User: The target is a RiboL-PSP-HEPN domain-containing protein from Pseudomonadota: MNPLPPGSPLGTFATGGMPQQYVHDTTANIYKNTPLALLGPKWDQLLAEARSLSSAGQHAIAIIIAAAAGEWATEFVLERLMDAVKDHSKSVRDLIDMSERLLVTWSFEGDRVREAFHDLTGEHPDRQSWWGDWMWSRRQRHDIAHRGVLTANATAANKCIDVAALHIAYLTEVLKKRAP

The starting minibinder is: MDLEGIINFLFRVMPPDQQEFFRGFLEEFRRAKNSGADEEELLRLLDRFHDEFREYRRRRRRRRR

Co-folded model of the target and the binder:
Amino acid sequence: MNPLPPGSPLGTFATGGMPQQYVHDTTANIYKNTPLALLGPKWDQLLAEARSLSSAGQHAIAIIIAAAAGEWATEFVLERLMDAVKDHSKSVRDLIDMSERLLVTWSFEGDRVREAFHDLTGEHPDRQSWWGDWMWSRRQRHDIAHRGVLTANATAANKCIDVAALHIAYLTEVLKKRAP
Amino acid sequence: MDLEGIINFLFRVMPPDQQEFFRGFLEEFRRAKNSGADEEELLRLLDRFHDEFREYRRRRRRRRR
Repeated sequence: MNPLPPGSPLGTFATGGMPQQYVHDTTANIYKNTPLALLGPKWDQLLAEARSLSSAGQHAIAIIIAAAAGEWATEFVLERLMDAVKDHSKSVRDLIDMSERLLVTWSFEGDRVREAFHDLTGEHPDRQSWWGDWMWSRRQRHDIAHRGVLTANATAANKCIDVAALHIAYLTEVLKKRAP
Repeated sequence: MDLEGIINFLFRVMPPDQQEFFRGFLEEFRRAKNSGADEEELLRLLDRFHDEFREYRRRRRRRRR
């Protein structure tokens, strides 16, 4: 196994700190300013990189990147649904703006966000067959990012990547049907 | 996204005092939809509620002084 070159991009993901926040913030800014059809599968690029890292034995890093891809897609889709709600009419937009309560996080871990998603789409993400594995994968990412656990294996990494892909496919299909 | 889903979403994200005010509109909206009102009629109900909600918020701000 050859050592990575100095300054390798993989080194920045291995140092800890806030790698998910950096990836999320940069990616979110790009997606906010570009139509969905033109950006295409930026999260597919993250998943492909996660699979490459897992194949190279970098399983913990692969889990982090796969989870980031899924979280990015979740936030992107929820933001685009909110844009579509605000664009429905002046009265809807103004009523949202006059409400003093904002969703604190764009995450399906909270019941309130999932219930709002159901109100807008009729969908139940927590009833999907892959949902349990998605929640499990989020726990793996949390343990790695916050507790320094680096003992992930190939089976765990590939499961995290596979379920992120299923989660993303579900979300993008829901979005296409409601905010093309 | 249909209008009923958007109305349910609005109710969900409002604070409890706003939800109480909104409940009367929500009942009126559901009655109109069940009676066969089309989207244009339902939008007129929403516009009327929008004006009422703006006035409700204005009165609440005065009482906080």

Where do they meet?

Advisor: The binder's first helix lies against the target's Met82, Val85, Val92, Leu95, Ile96, Ala116 and Leu120, with Glu115 and Asp119 alongside. Its third helix meets Ser91, Asp94, Leu95 and Met98, near a target loop running from Ser99 to Leu103. Here, residues numbered up to 65 are the binder's, and higher ones are the target's. All structures and outcomes are computed, with no affinity measured. Each candidate is compared with the reference, the best design so far.

User: Does P15T weaken or strengthen the association?

Advisor: It is predicted to weaken it greatly. Pro15, in the loop after the first helix, only grazes Ser99 and Arg101. Losing proline's rigidity may matter, but this candidate has no reliable placement on the target to inspect.

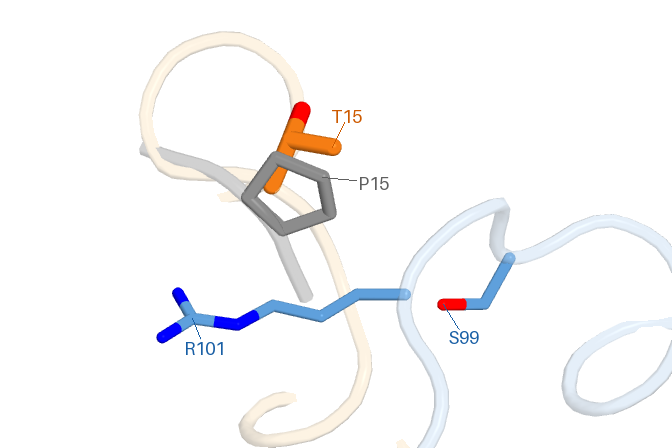
P15T is overlaid on the earlier pose near Ser99 and Arg101, with the old side chain gray, the new one orange and target residues blue. These views use one predicted model apiece and draw its polar contacts as dashes; the discussion ignores those that don't recur across predictions.

User: Would V13E with F49I strengthen the grip?

Advisor: No, the predicted grip weakens, and the binder's position becomes uncertain. In the reference, Val13 makes a backbone hydrogen bond to Arg112, and Phe49, in the third helix, rests against Leu95. Either the added charge or the lost ring could be responsible.

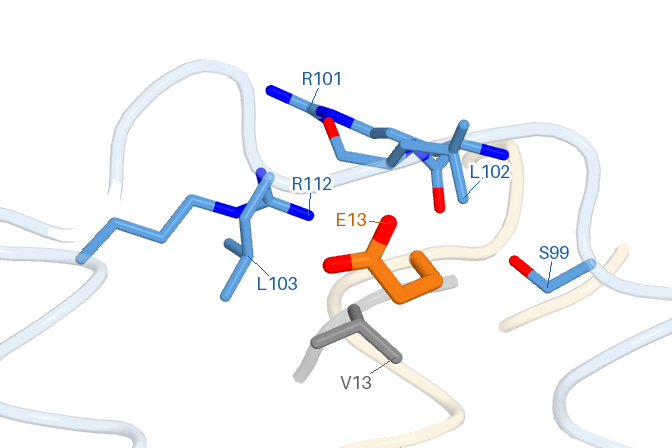
V13E is overlaid on the earlier pose beside Arg101 and Arg112.

User: What is the net effect of M1F with P15T?

Advisor: A predicted gain, so this becomes the reference. At the binder's tip, Phe1 keeps methionine's contacts with Ala84, Val85 and Leu120, and trades Arg178 for Leu81. Thr15 now meets Glu100, Gln18 hydrogen-bonds to that residue's backbone, and Val13 pairs backbones with Arg101. Since P15T alone does badly, its effect seems to depend on the ring at position 1.

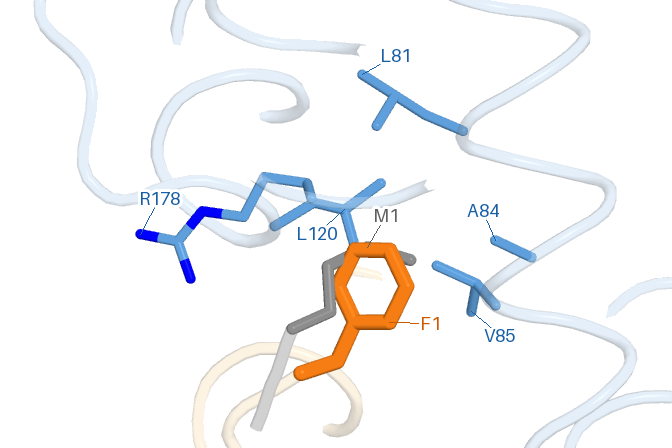
M1F is shown among Leu81, Ala84, Val85, Leu120 and Arg178.

User: Is the interaction likely to be reinforced by I6V and Q18R?

Advisor: No, it is likely to be badly undermined, with no dependable pose. Ile6 lies against Val85, His88 and Val92, while Gln18, in the second helix, hydrogen-bonds to the backbones of Met98 and Glu100. Valine may cover less surface, and arginine may miss those bonds.

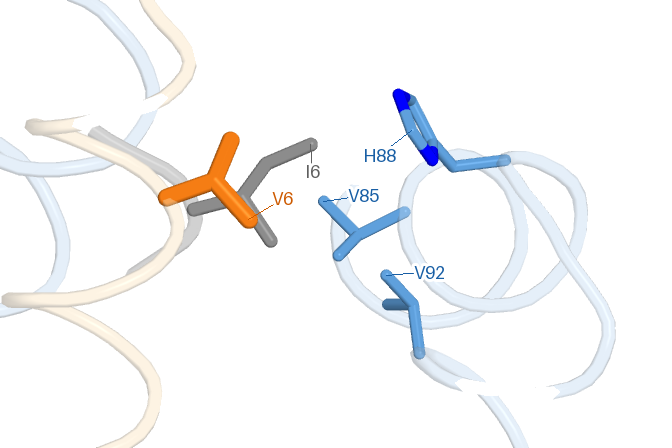
I6V is overlaid on the earlier pose by Val85, His88 and Val92.

User: If we make D47N, do we lose affinity?

Advisor: Yes, predicted affinity falls sharply. Asp47, in the third helix, hydrogen-bonds to Ser91. Asparagine could in principle do the same, yet the candidate cannot be placed with confidence, so that contact doesn't explain the loss.

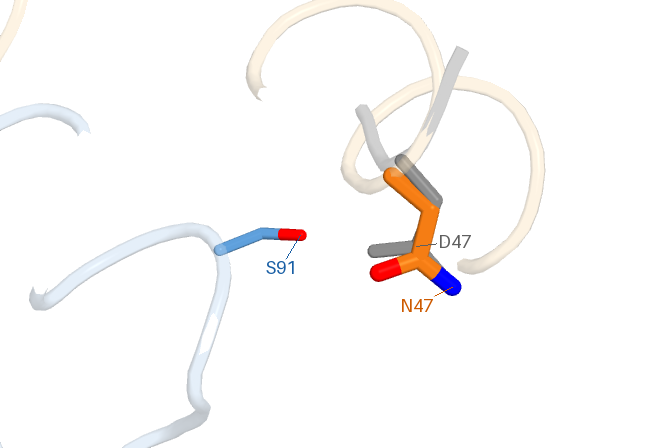
D47N is overlaid on the earlier pose next to Ser91.

User: I'm worried G5L with R54L might wreck binding. Should I be?

Advisor: Yes, binding is predicted to worsen greatly, leaving the pose uncertain. Gly5 skims Asp119 and Leu120, where leucine may crowd the first helix. Arg54, though near the like-charged Lys90, forms a salt bridge with Asp94 that leucine cannot make.

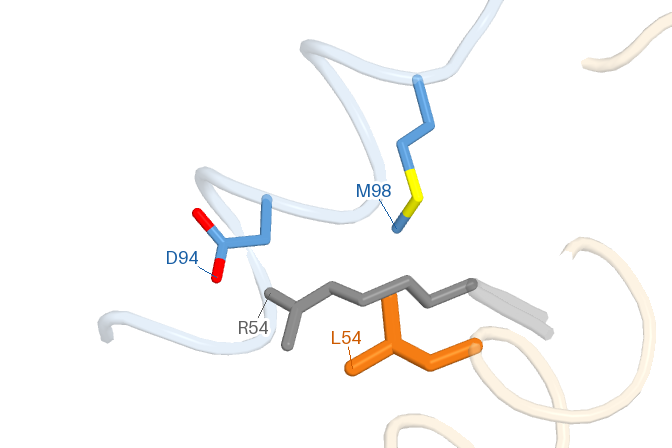
R54L is shown with Asp94 and Met98.

User: Does V13I weaken or strengthen the association?

Advisor: It strengthens it in the prediction and is carried forward. Ile13 keeps the backbone bond with Arg101 and adds contacts with Ile96 and Ser99, although Arg12 loses its packing against Arg112. The extra carbon probably fills space beside the target loop.

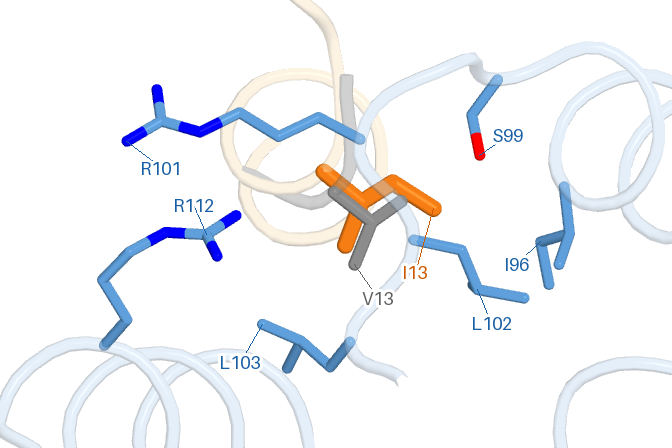
V13I is shown with Ile96, Ser99, Arg101 and Arg112.

User: Would F1M strengthen the grip?

Advisor: No, the modelled grip is much weaker. Met1 still meets Ala84, Val85 and Leu120, but lacks the ring's contacts with Leu81 and Arg178. The binder shifts and Phe9 leaves Ile96, suggesting that Phe1 steadies this particular reference.

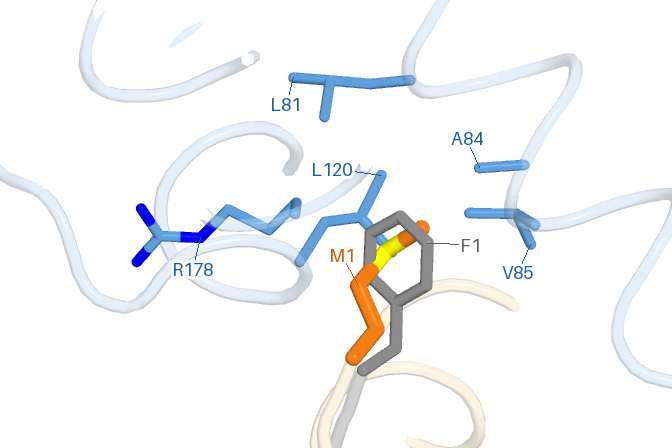
F1M is shown among Leu81, Ala84, Val85, Leu120 and Arg178.

User: What is the net effect of R12Q with Q18D?

Advisor: A large predicted loss, with no trustworthy pose. Arg12, in the first helix, forms salt bridges with Glu115 and Asp119, which neutral glutamine cannot. Aspartate at 18 cannot donate glutamine's hydrogen bonds and may repel Glu100. Either could account for it.

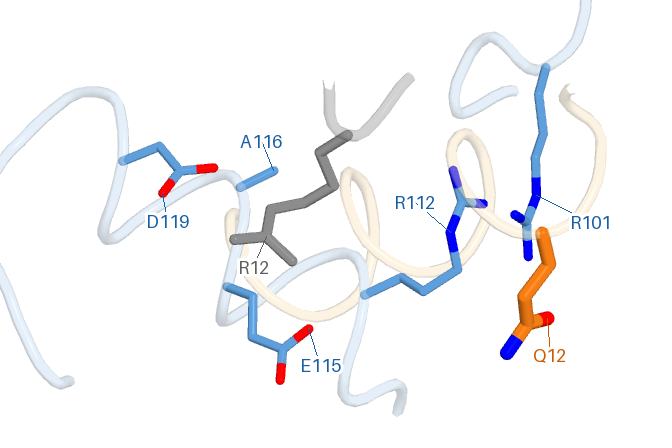
R12Q is overlaid on the earlier pose near Arg112, Glu115 and Asp119.

User: Is the interaction likely to be reinforced by N8F?

Advisor: No, it is likely undermined. Both Asn8 and Phe8 lean on Asp119 from the first helix. The ring finds no new partner, and a carboxylate probably suits a polar neighbor better.

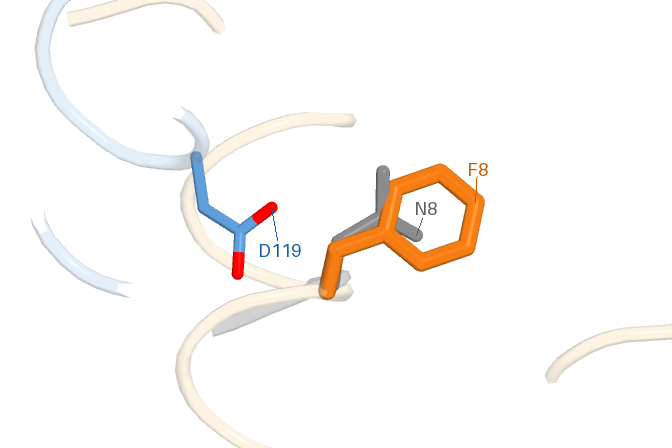
N8F is shown beside Asp119.

User: If we make H50R and R57N, do we lose affinity?

Advisor: No, predicted affinity rises, making this the reference. In the third helix, His50 hydrogen-bonds to Ser91 and Asp94. Arg50 replaces those bonds with a salt bridge to Asp94 and still lies along Ser91 and Leu95, despite nearing Lys90. Asn57 largely gives up arginine's contact with Met98. The bridge is a plausible cause, but neither mutation is tested alone.

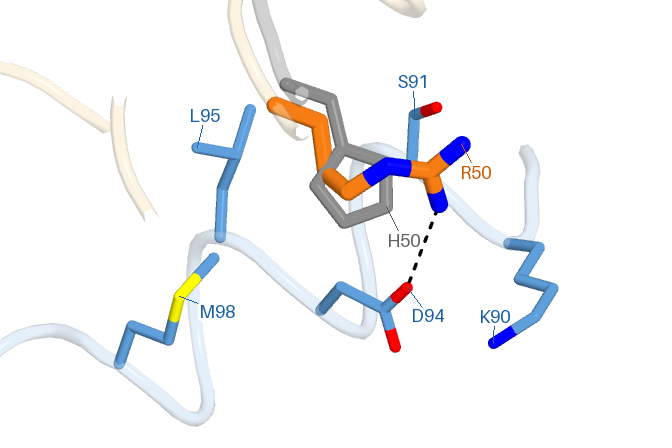
H50R is shown with Lys90, Ser91, Asp94 and Leu95.

User: Should I worry that D47T with F53I might wreck binding?

Advisor: Yes, binding is predicted to be far worse. Thr47 preserves the hydrogen bond to Ser91, but Ile53 reaches only Leu95, whereas Phe53 also covers Met98. Arg50 picks up Met98, while Ile13 loses Ile96, Ser99 and Arg101. The missing ring may unsettle the interface, though Thr47 could contribute.

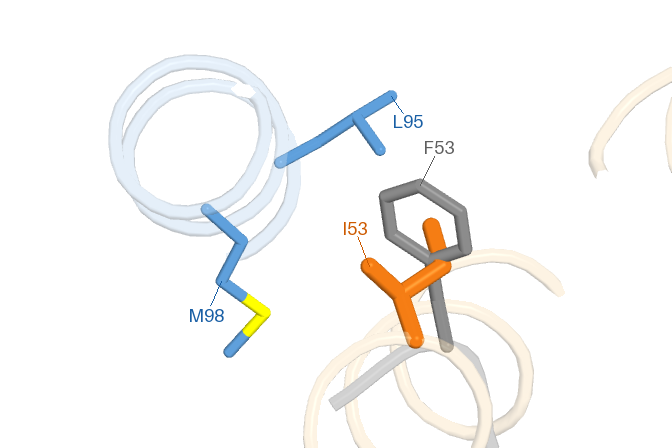
F53I is shown with Leu95 and Met98.

User: Does Q18R with L46A weaken or strengthen the association?

Advisor: It is predicted to weaken it greatly. Arg18 exchanges the bonds to the target's backbone for a salt bridge with Glu100. In the third helix, Leu46 lies against Ser91 and Leu95, whereas Ala46 only brushes Ser91. Ile13 again loses its partners, and new contacts from Leu3, Met14 and Arg50 apparently don't compensate.

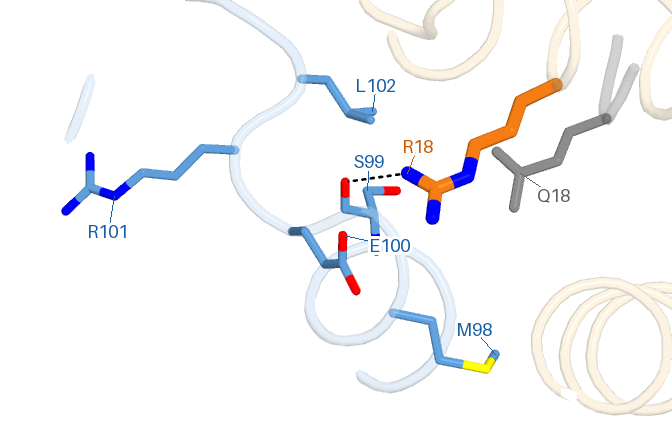
Q18R is shown with Met98, Ser99, Glu100 and Arg101.

User: Would F1M strengthen the grip of the current reference?

Advisor: Yes, predicted binding strengthens, and Met1 is carried forward. It keeps only Val85 and Leu120, giving up Leu81, Ala84 and Arg178, while Arg50 gains a hydrogen bond to Ser91. The same mutation does badly before H50R and R57N, so that pair may make the ring dispensable.

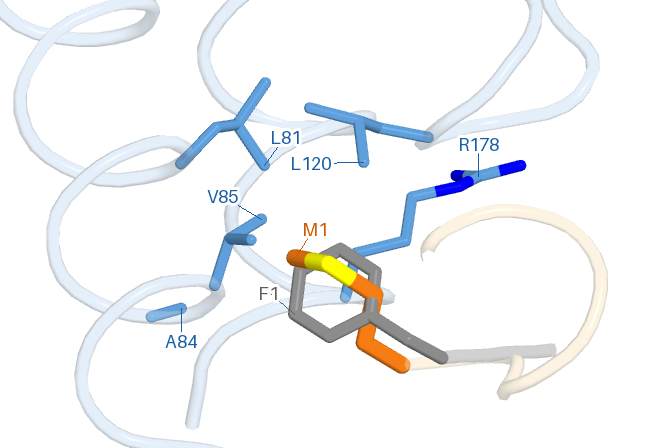
F1M is shown with Leu81, Ala84, Val85, Leu120 and Arg178.

User: What is the net effect of R12Y?

Advisor: A large loss in predicted binding. Arg12 makes a backbone hydrogen bond to Arg112, rests against Glu115 and Ala116, and forms salt bridges with Glu115 and Asp119. Tyr12 makes only glancing contact there, although Arg50 gains Met98. This acidic patch appears to need a positive charge.

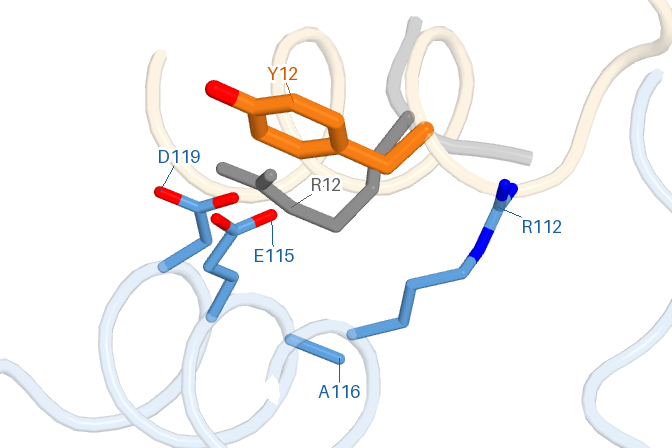
R12Y is shown with Arg112, Glu115, Ala116 and Asp119.

User: Is the interaction likely to be reinforced by Q18N?

Advisor: No, it is likely undermined. Asparagine has the same amide on a shorter arm, apparently too short to reach the backbones of Met98 and Glu100, and it just grazes Ser99. Met1 gains Leu81, but Ile13 loses Ile96 and its bond with Arg101.

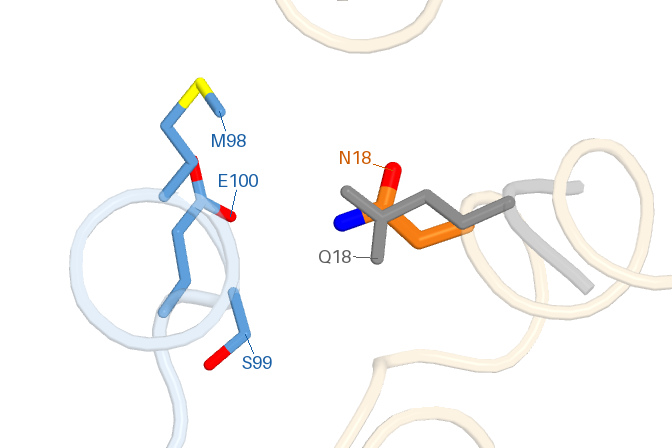
Q18N is shown with Met98, Ser99 and Glu100.

User: If we make F49L, do we lose affinity?

Advisor: Yes, predicted affinity falls. Leu49 still meets Leu95, but other contacts rearrange. Ile13 swaps its backbone bond with Arg101 for one to Ser99, Thr15 leaves Glu100, and Gln18 loses its bond to Met98, while Leu3 and Leu46 gain contacts. The larger ring may help position the binder against the loop.

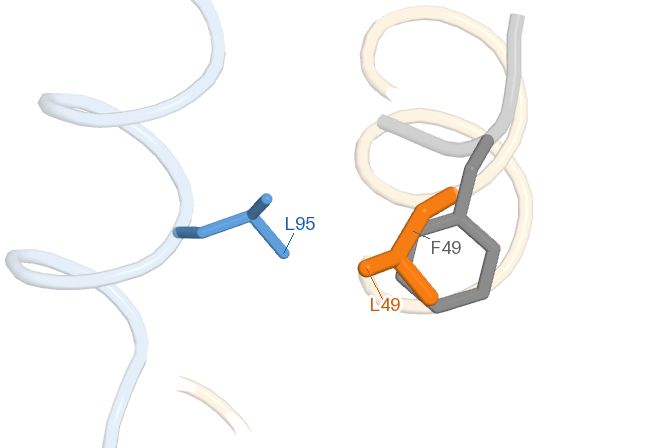
F49L is shown beside Leu95.

User: Which design comes out best, and what does this target want?

Advisor: The best carries V13I, P15T, H50R and R57N, with Met1 restored, and is predicted to bind far better than the start: MDLEGIINFLFRIMTPDQQEFFRGFLEEFRRAKNSGADEEELLRLLDRFRDEFREYNRRRRRRRR

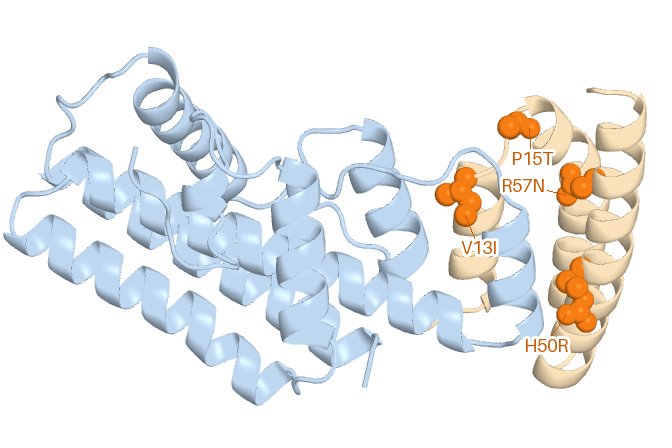
The final complex shows the target in pale blue, the binder in pale orange and side chains that differ from the start as orange spheres.

Advisor: The predictions favor a hydrophobic center, with Ile6 against Val92, Phe9 against Met82, Val85, Ala116 and Leu120, and Leu10, Leu46, Phe49 and Phe53 around Leu95. Beside it, they favor Arg12 facing Glu115 and Asp119, Arg50 and Arg54 facing Asp94, and Asp47 at Ser91. At the target loop, they favor Ile13 fitting against Ile96 and bonding to Arg101's backbone, and Gln18 reaching the backbones of Met98 and Glu100.

They disfavor removing the charge at 12, shortening Gln18, putting a ring at 8, neutralizing Asp47 with asparagine and shrinking the central hydrophobic side chains, though much of the evidence on shrinking comes from paired mutations. Positions 1 and 15 depend on the rest of the binder, so their mutations need judging afresh in each design.